Student: Which surface of the target, a polymerase nucleotidyl transferase domain-containing protein from Bacteroidota, does this minibinder cover?

Target: MIGKELANNIIEVLLPYMPSKIGIFGSYARNENKEGSDLDILISLKKPISLLKLVQLQQTLTDDLGIPVDLVTENSLKNPRLKQFIYHDLVTIYNEEE

Starting binder: EEEEEFELDEDELRRMIRGLFRRFAVLARRNDDKYEAELVEFATLFASGDAKGRRRLFKAFAEIFDGLGEDEEADVEDELWLIKFARRRR

Predicted structure:
């Protein structure tokens, strides 16, 4: 369950990195989140970022939102079972083509 | 010779170090014995808990990760997420 204000906050933090898409998966996307649940975010980037920057972004989102955030780039997803888990639940909150 | 460092506060650095260490552990596991000495050294620095150790550890991680190709970084993240999913309750 993700509100409009929360989605806009996520987008605002991530836009400088020129994402093509941002999505939510996991318990928040399934409306099964509880107090303390991680907010799972998938980001599609046109230009890769370093692992250092990825970790920094994840921490910035966690600090800004006040909830633990796990951030994964679409470019890093290679395992088919992991892809299946993520895309099954994925709710897109930003798509540059729109 | 000028050294550029991030001006991170200690709480931010502490939190980043944990995330970077987890990724380094995956990297080391994927590369057989290549990083065994670094694993011991970095674990020692992490356990020290002081600001000097954290800054040294951050610089060491930055150097290692900067030397990786994009595919290897992606492999590290992919495996980290697979581990996270195996542990999570839904």

Tutor: Binder helices 1 and 3 lie against the target helix bearing L51, L52 and V55. Binder helix 4 runs past the target's K78–N79 loop toward a patch of nonpolar and acidic residues. All structures here are computed, and each effect reflects a model's rating of the interface rather than a measurement.

Student: What does A62V do in binder helix 3?

Tutor: It is predicted to be helpful. Alanine only grazes the target's L52, whereas valine packs against it, probably filling a little nonpolar space. This mutant becomes the current lead.

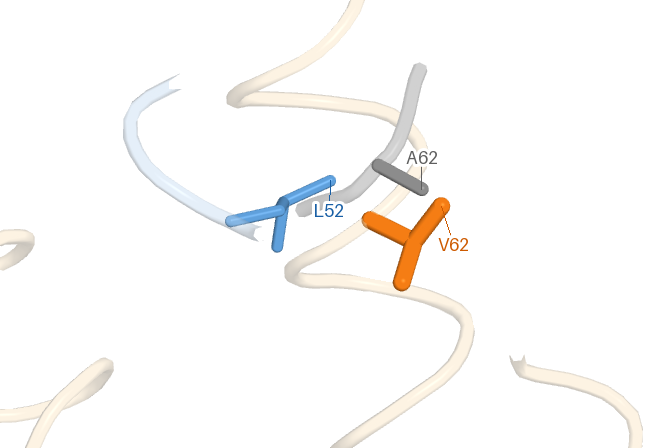
A62V beside the target's L52, with the old side chain gray, the new one orange and target residues blue. Each close-up shows one of several predicted models, with close polar atoms joined by dashes; a bond that most other predictions lack is treated as absent in the text.

Student: And D78V, in helix 4?

Tutor: That is predicted to be very harmful. The aspartate hydrogen-bonds to the backbone of the target's K78 and N79. Valine's side chain cannot, and the model finds no reliable placement for the binder.

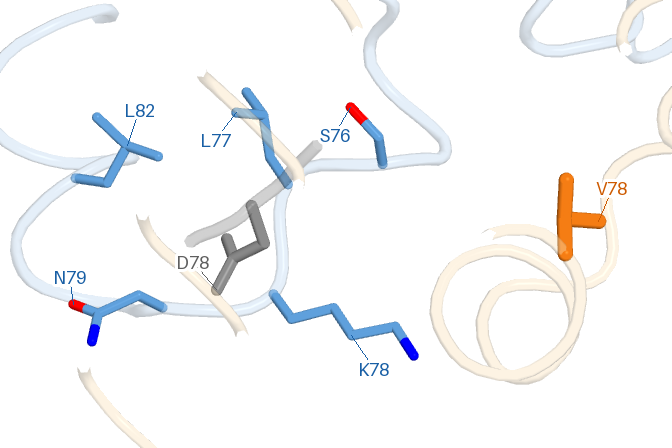
D78V overlaid on the earlier pose, near target K78 and N79.

Student: How does A74F fare, on the same helix?

Tutor: The prediction is that it is severely harmful. Alanine sits against the target's S76, where a ring may not fit. The binding arrangement becomes uncertain.

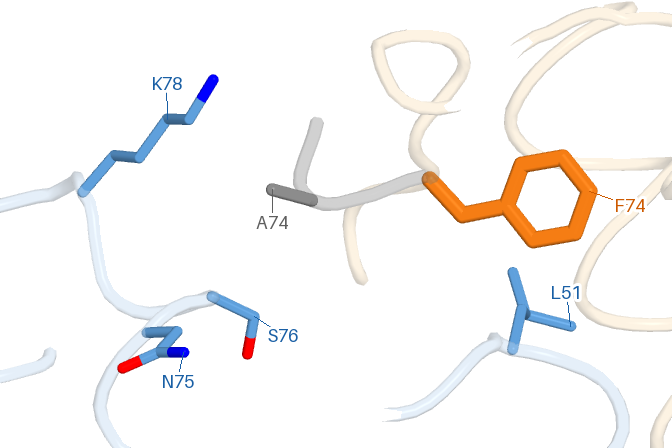
A74F overlaid on the earlier pose, near target N75 and S76.

Student: What about D78L?

Tutor: Like valine, leucine is predicted to be very harmful, leaving no trustworthy complex. It roughly matches aspartate in size, so the missing hydrogen bonds to the target loop are the likely cause.

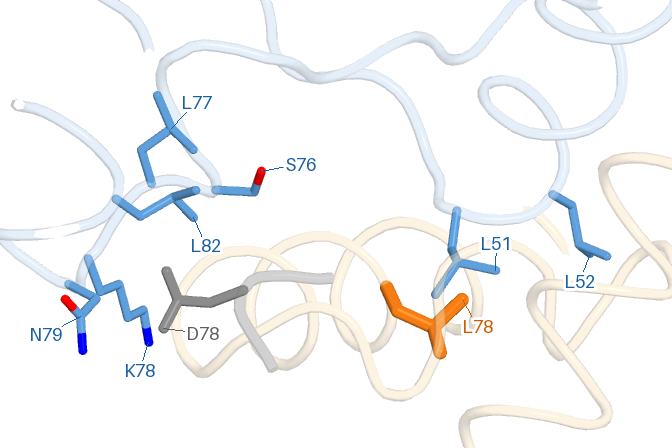
D78L overlaid on the earlier pose, near target K78 and N79.

Student: What happens with L20V in helix 1?

Tutor: It is predicted to be harmless, with no real gain. Valine still packs against the target's L52 and V55, and the binder's F6 and L8 pick up contacts along that helix. The current lead keeps leucine.

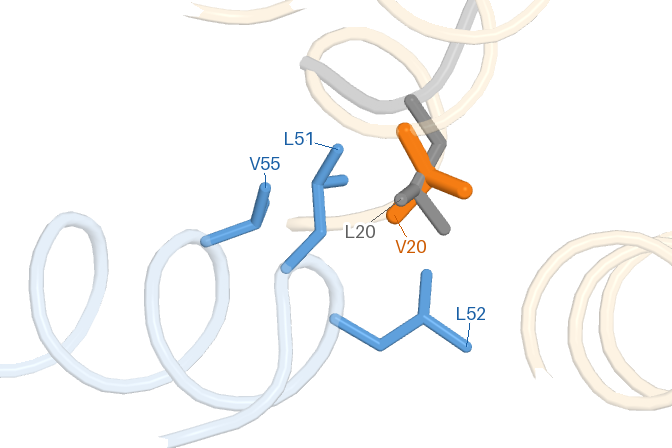
L20V beside target L52 and V55.

Student: And F65Y, in helix 3?

Tutor: This one is predicted to be harmful. Both rings rest on the target's L51 and L52, so the contacts don't explain it. Perhaps the added hydroxyl is poorly accommodated among leucines.

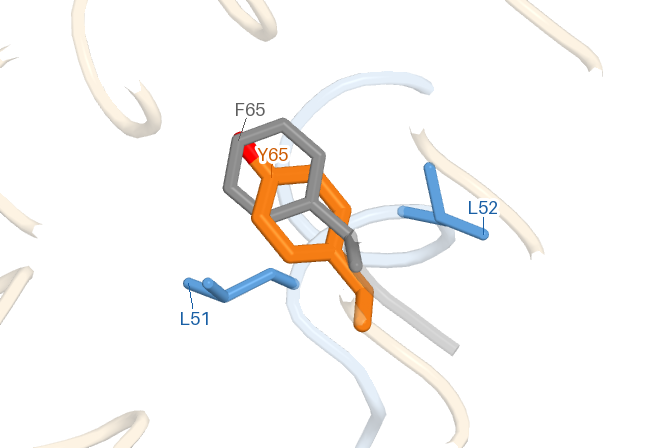
F65Y beside target L51 and L52.

Student: How about A74W?

Tutor: Tryptophan is predicted to be highly harmful, and the model cannot place the binder with confidence. Together with phenylalanine, it suggests there is little room against the target's S76.

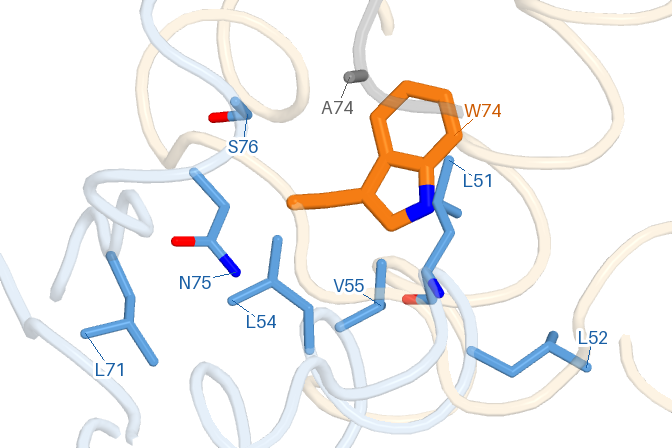
A74W overlaid on the earlier pose, near target L51, N75 and S76.

Student: What does D66I do in helix 3?

Tutor: It is predicted to be very harmful. Either residue only brushes the target's L52, and the binder's R89 gains a contact with target F85. Neither observation accounts for so large a drop.

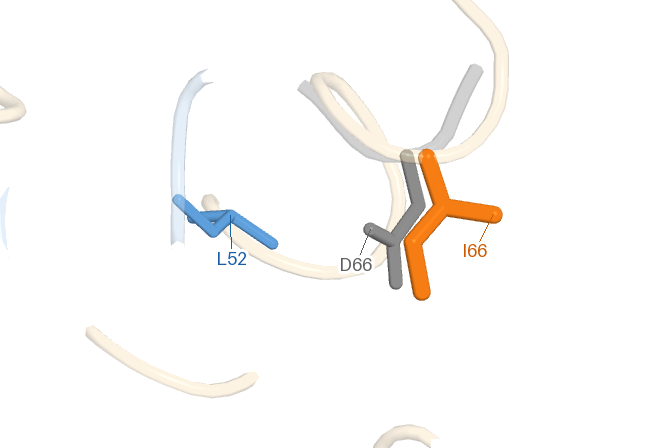
D66I near target L52.

Student: And R89H, in the binder's tail?

Tutor: A strongly harmful effect is predicted. Histidine packs on the target's F85, which arginine hardly reaches, and the binder's E77 and W81 gain contacts with target L51 and I86. The loss goes unexplained, but it shows that more contacts need not mean a better design.

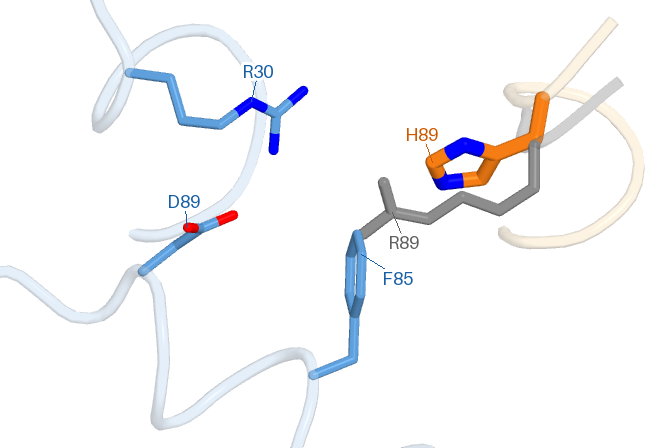
R89H near target R30, F85 and D89.

Student: What about K59R in helix 3?

Tutor: The swap is predicted to be neutral. Both residues are positive and neither touches the target consistently, so the current lead stays.

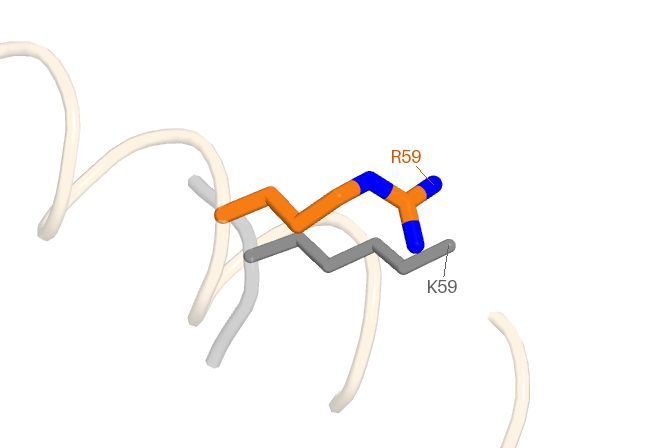
K59R, with no target residue close enough to draw.

Student: How does F85K fare in helix 4?

Tutor: Lysine is predicted to be harmful. The binder's phenylalanine packs against target L82 and F85, while lysine keeps only the latter. Binder D78 and L82 also lose packing on the target's K78–N79 loop, despite gains elsewhere. A charge probably suits this nonpolar patch poorly.

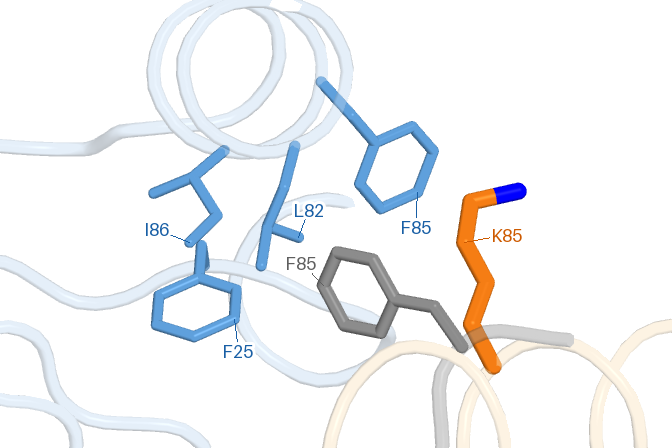
Binder F85K near target F25, L82 and F85.

Student: And G19E, in helix 1?

Tutor: The prediction calls it helpful. Glycine scarcely touches the target's V55, but glutamate packs against it, and binder E77 gains a contact with target L51. Replacing glycine may also steady the helix. G19E joins A62V in the current lead.

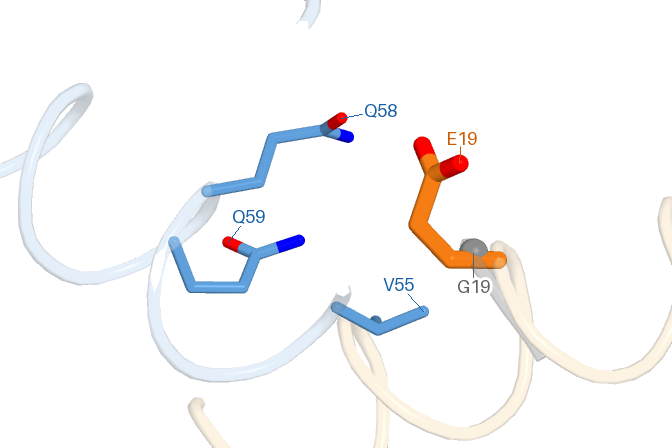
G19E beside target V55, Q58 and Q59.

Student: What does F85M do?

Tutor: Methionine is predicted to be harmless, though no better, and is not kept. Like lysine, it retains target F85 and loses target L82. That points to lysine's charge, more than the lost contact, as its problem.

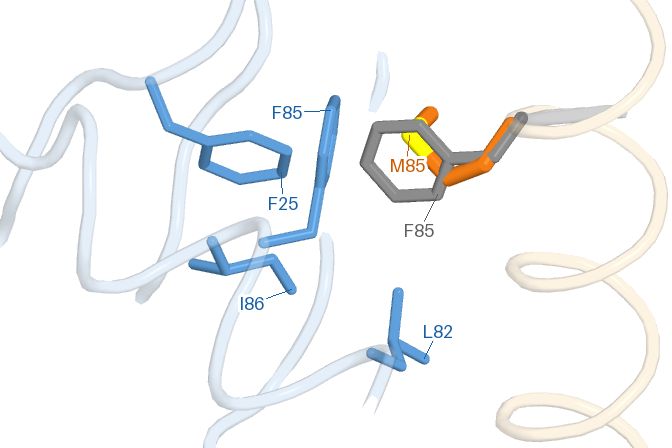
Binder F85M near target F25, L82 and F85.

Student: And D78P?

Tutor: It is predicted to be severely harmful, with no dependable binding arrangement. Proline also lacks aspartate's hydrogen bonds to the target backbone, and it may distort helix 4 besides.

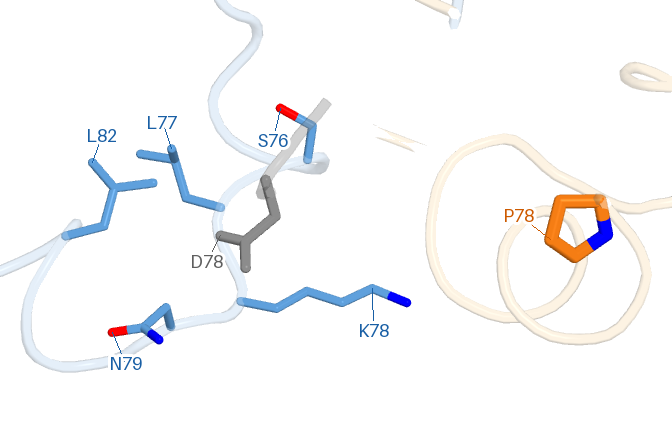
D78P overlaid on the earlier pose, near target K78 and N79.

Student: What about F6S, in the binder's opening loop?

Tutor: That is predicted to be harmless. Phenylalanine rests on the target's Q56 and serine makes no lasting contact, so this touch seems dispensable. The current lead is unchanged.

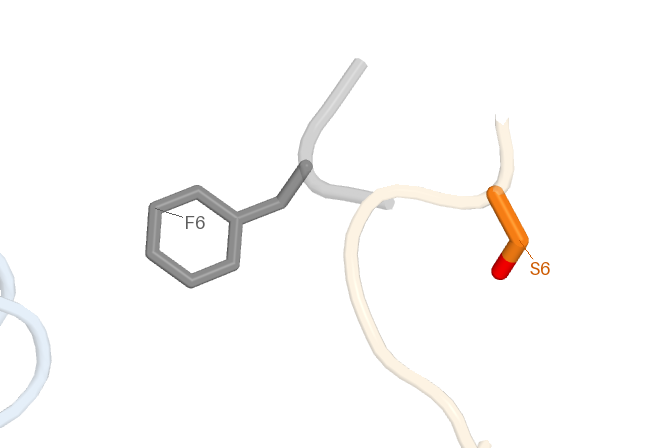
F6S with the old binder overlaid on the new pose and no target residue close enough to draw.

Student: How does E12R fare in helix 1?

Tutor: Reversing the charge is predicted to be helpful. Glutamate sits close to the target's D63, negative against negative. Arginine forms a salt bridge there, packs on target Q59, and hydrogen-bonds to T60 and the backbone of Q56. Turning repulsion into attraction likely outweighs binder E77 losing target L51. The current lead takes on E12R.

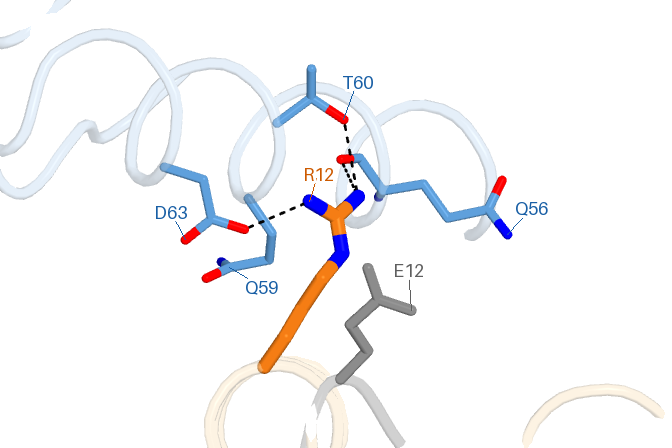
E12R beside target Q56, Q59, T60 and D63.

Student: And L82F, in helix 4?

Tutor: This is predicted to be helpful and is carried forward. Leucine packs on the target's N79, and the larger ring reaches R81 too. Binder K84 gains a salt bridge to target D38 and E77 regains target L51, while binder D71, W81 and R88 lose contacts. The benefit may therefore reflect wider settling as well as the ring itself.

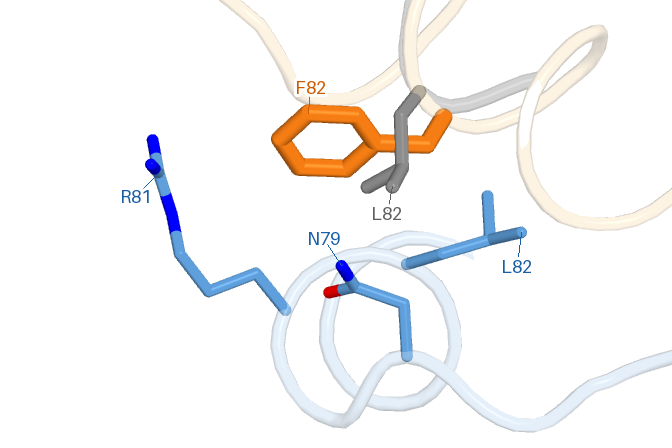
Binder L82F beside target N79, R81 and L82.

Student: What does D66E do?

Tutor: It is predicted to be harmless but brings no gain, so aspartate stays. Glutamate reaches far enough to pack on the target's L52. Given the isoleucine result, an acidic or polar side chain may matter more here than that packing.

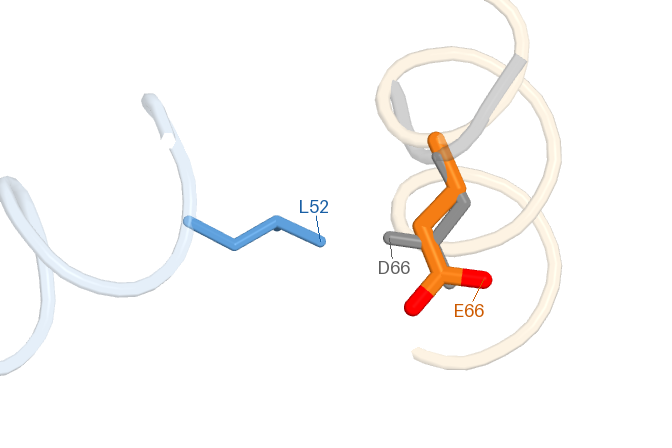
D66E beside target L52.

Student: Which design comes out best, and what does this target want?

Tutor: The one combining A62V, G19E, E12R and L82F. It is predicted to be far better than the start, with a confidently modelled interface.

Final binder: EEEEEFELDEDRLRRMIRELFRRFAVLARRNDDKYEAELVEFATLFASGDAKGRRRLFKAFVEIFDGLGEDEEADVEDELWFIKFARRRR

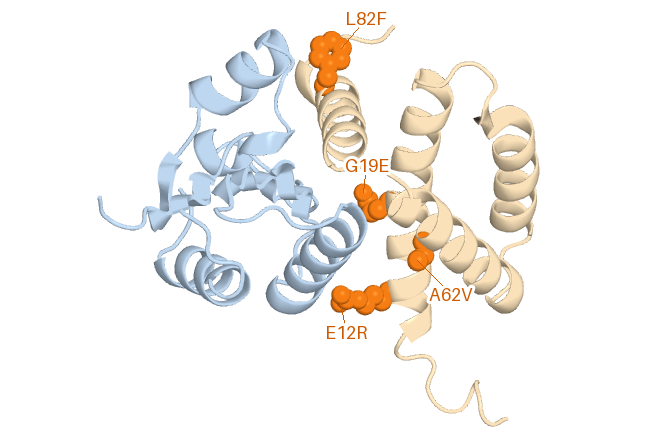
The final complex, target pale blue and binder pale orange, with side chains that differ from the start as orange spheres.

Tutor: Against the target's L51, L52 and V55, the predictions favor nonpolar packing: valine at binder position 62, phenylalanine at 65, and leucine or valine at 20. Farther along that helix they favor glutamate at binder 19, which in the final model also hydrogen-bonds to target Q58, and arginine at 12 facing target D63.

On binder helix 4, they favor aspartate at 78 to hold the target loop's backbone, small alanine at 74, phenylalanine at 82, and phenylalanine or methionine at 85. Binder W81 packs on target V72 and L82, and K84 pairs with target D38 and D70, though neither binder position is varied here.

In the binder, they argue against nonpolar replacements at 78, bulky rings at 74, tyrosine at 65, isoleucine at 66, lysine at 85, histidine at 89, and a negative charge at 12.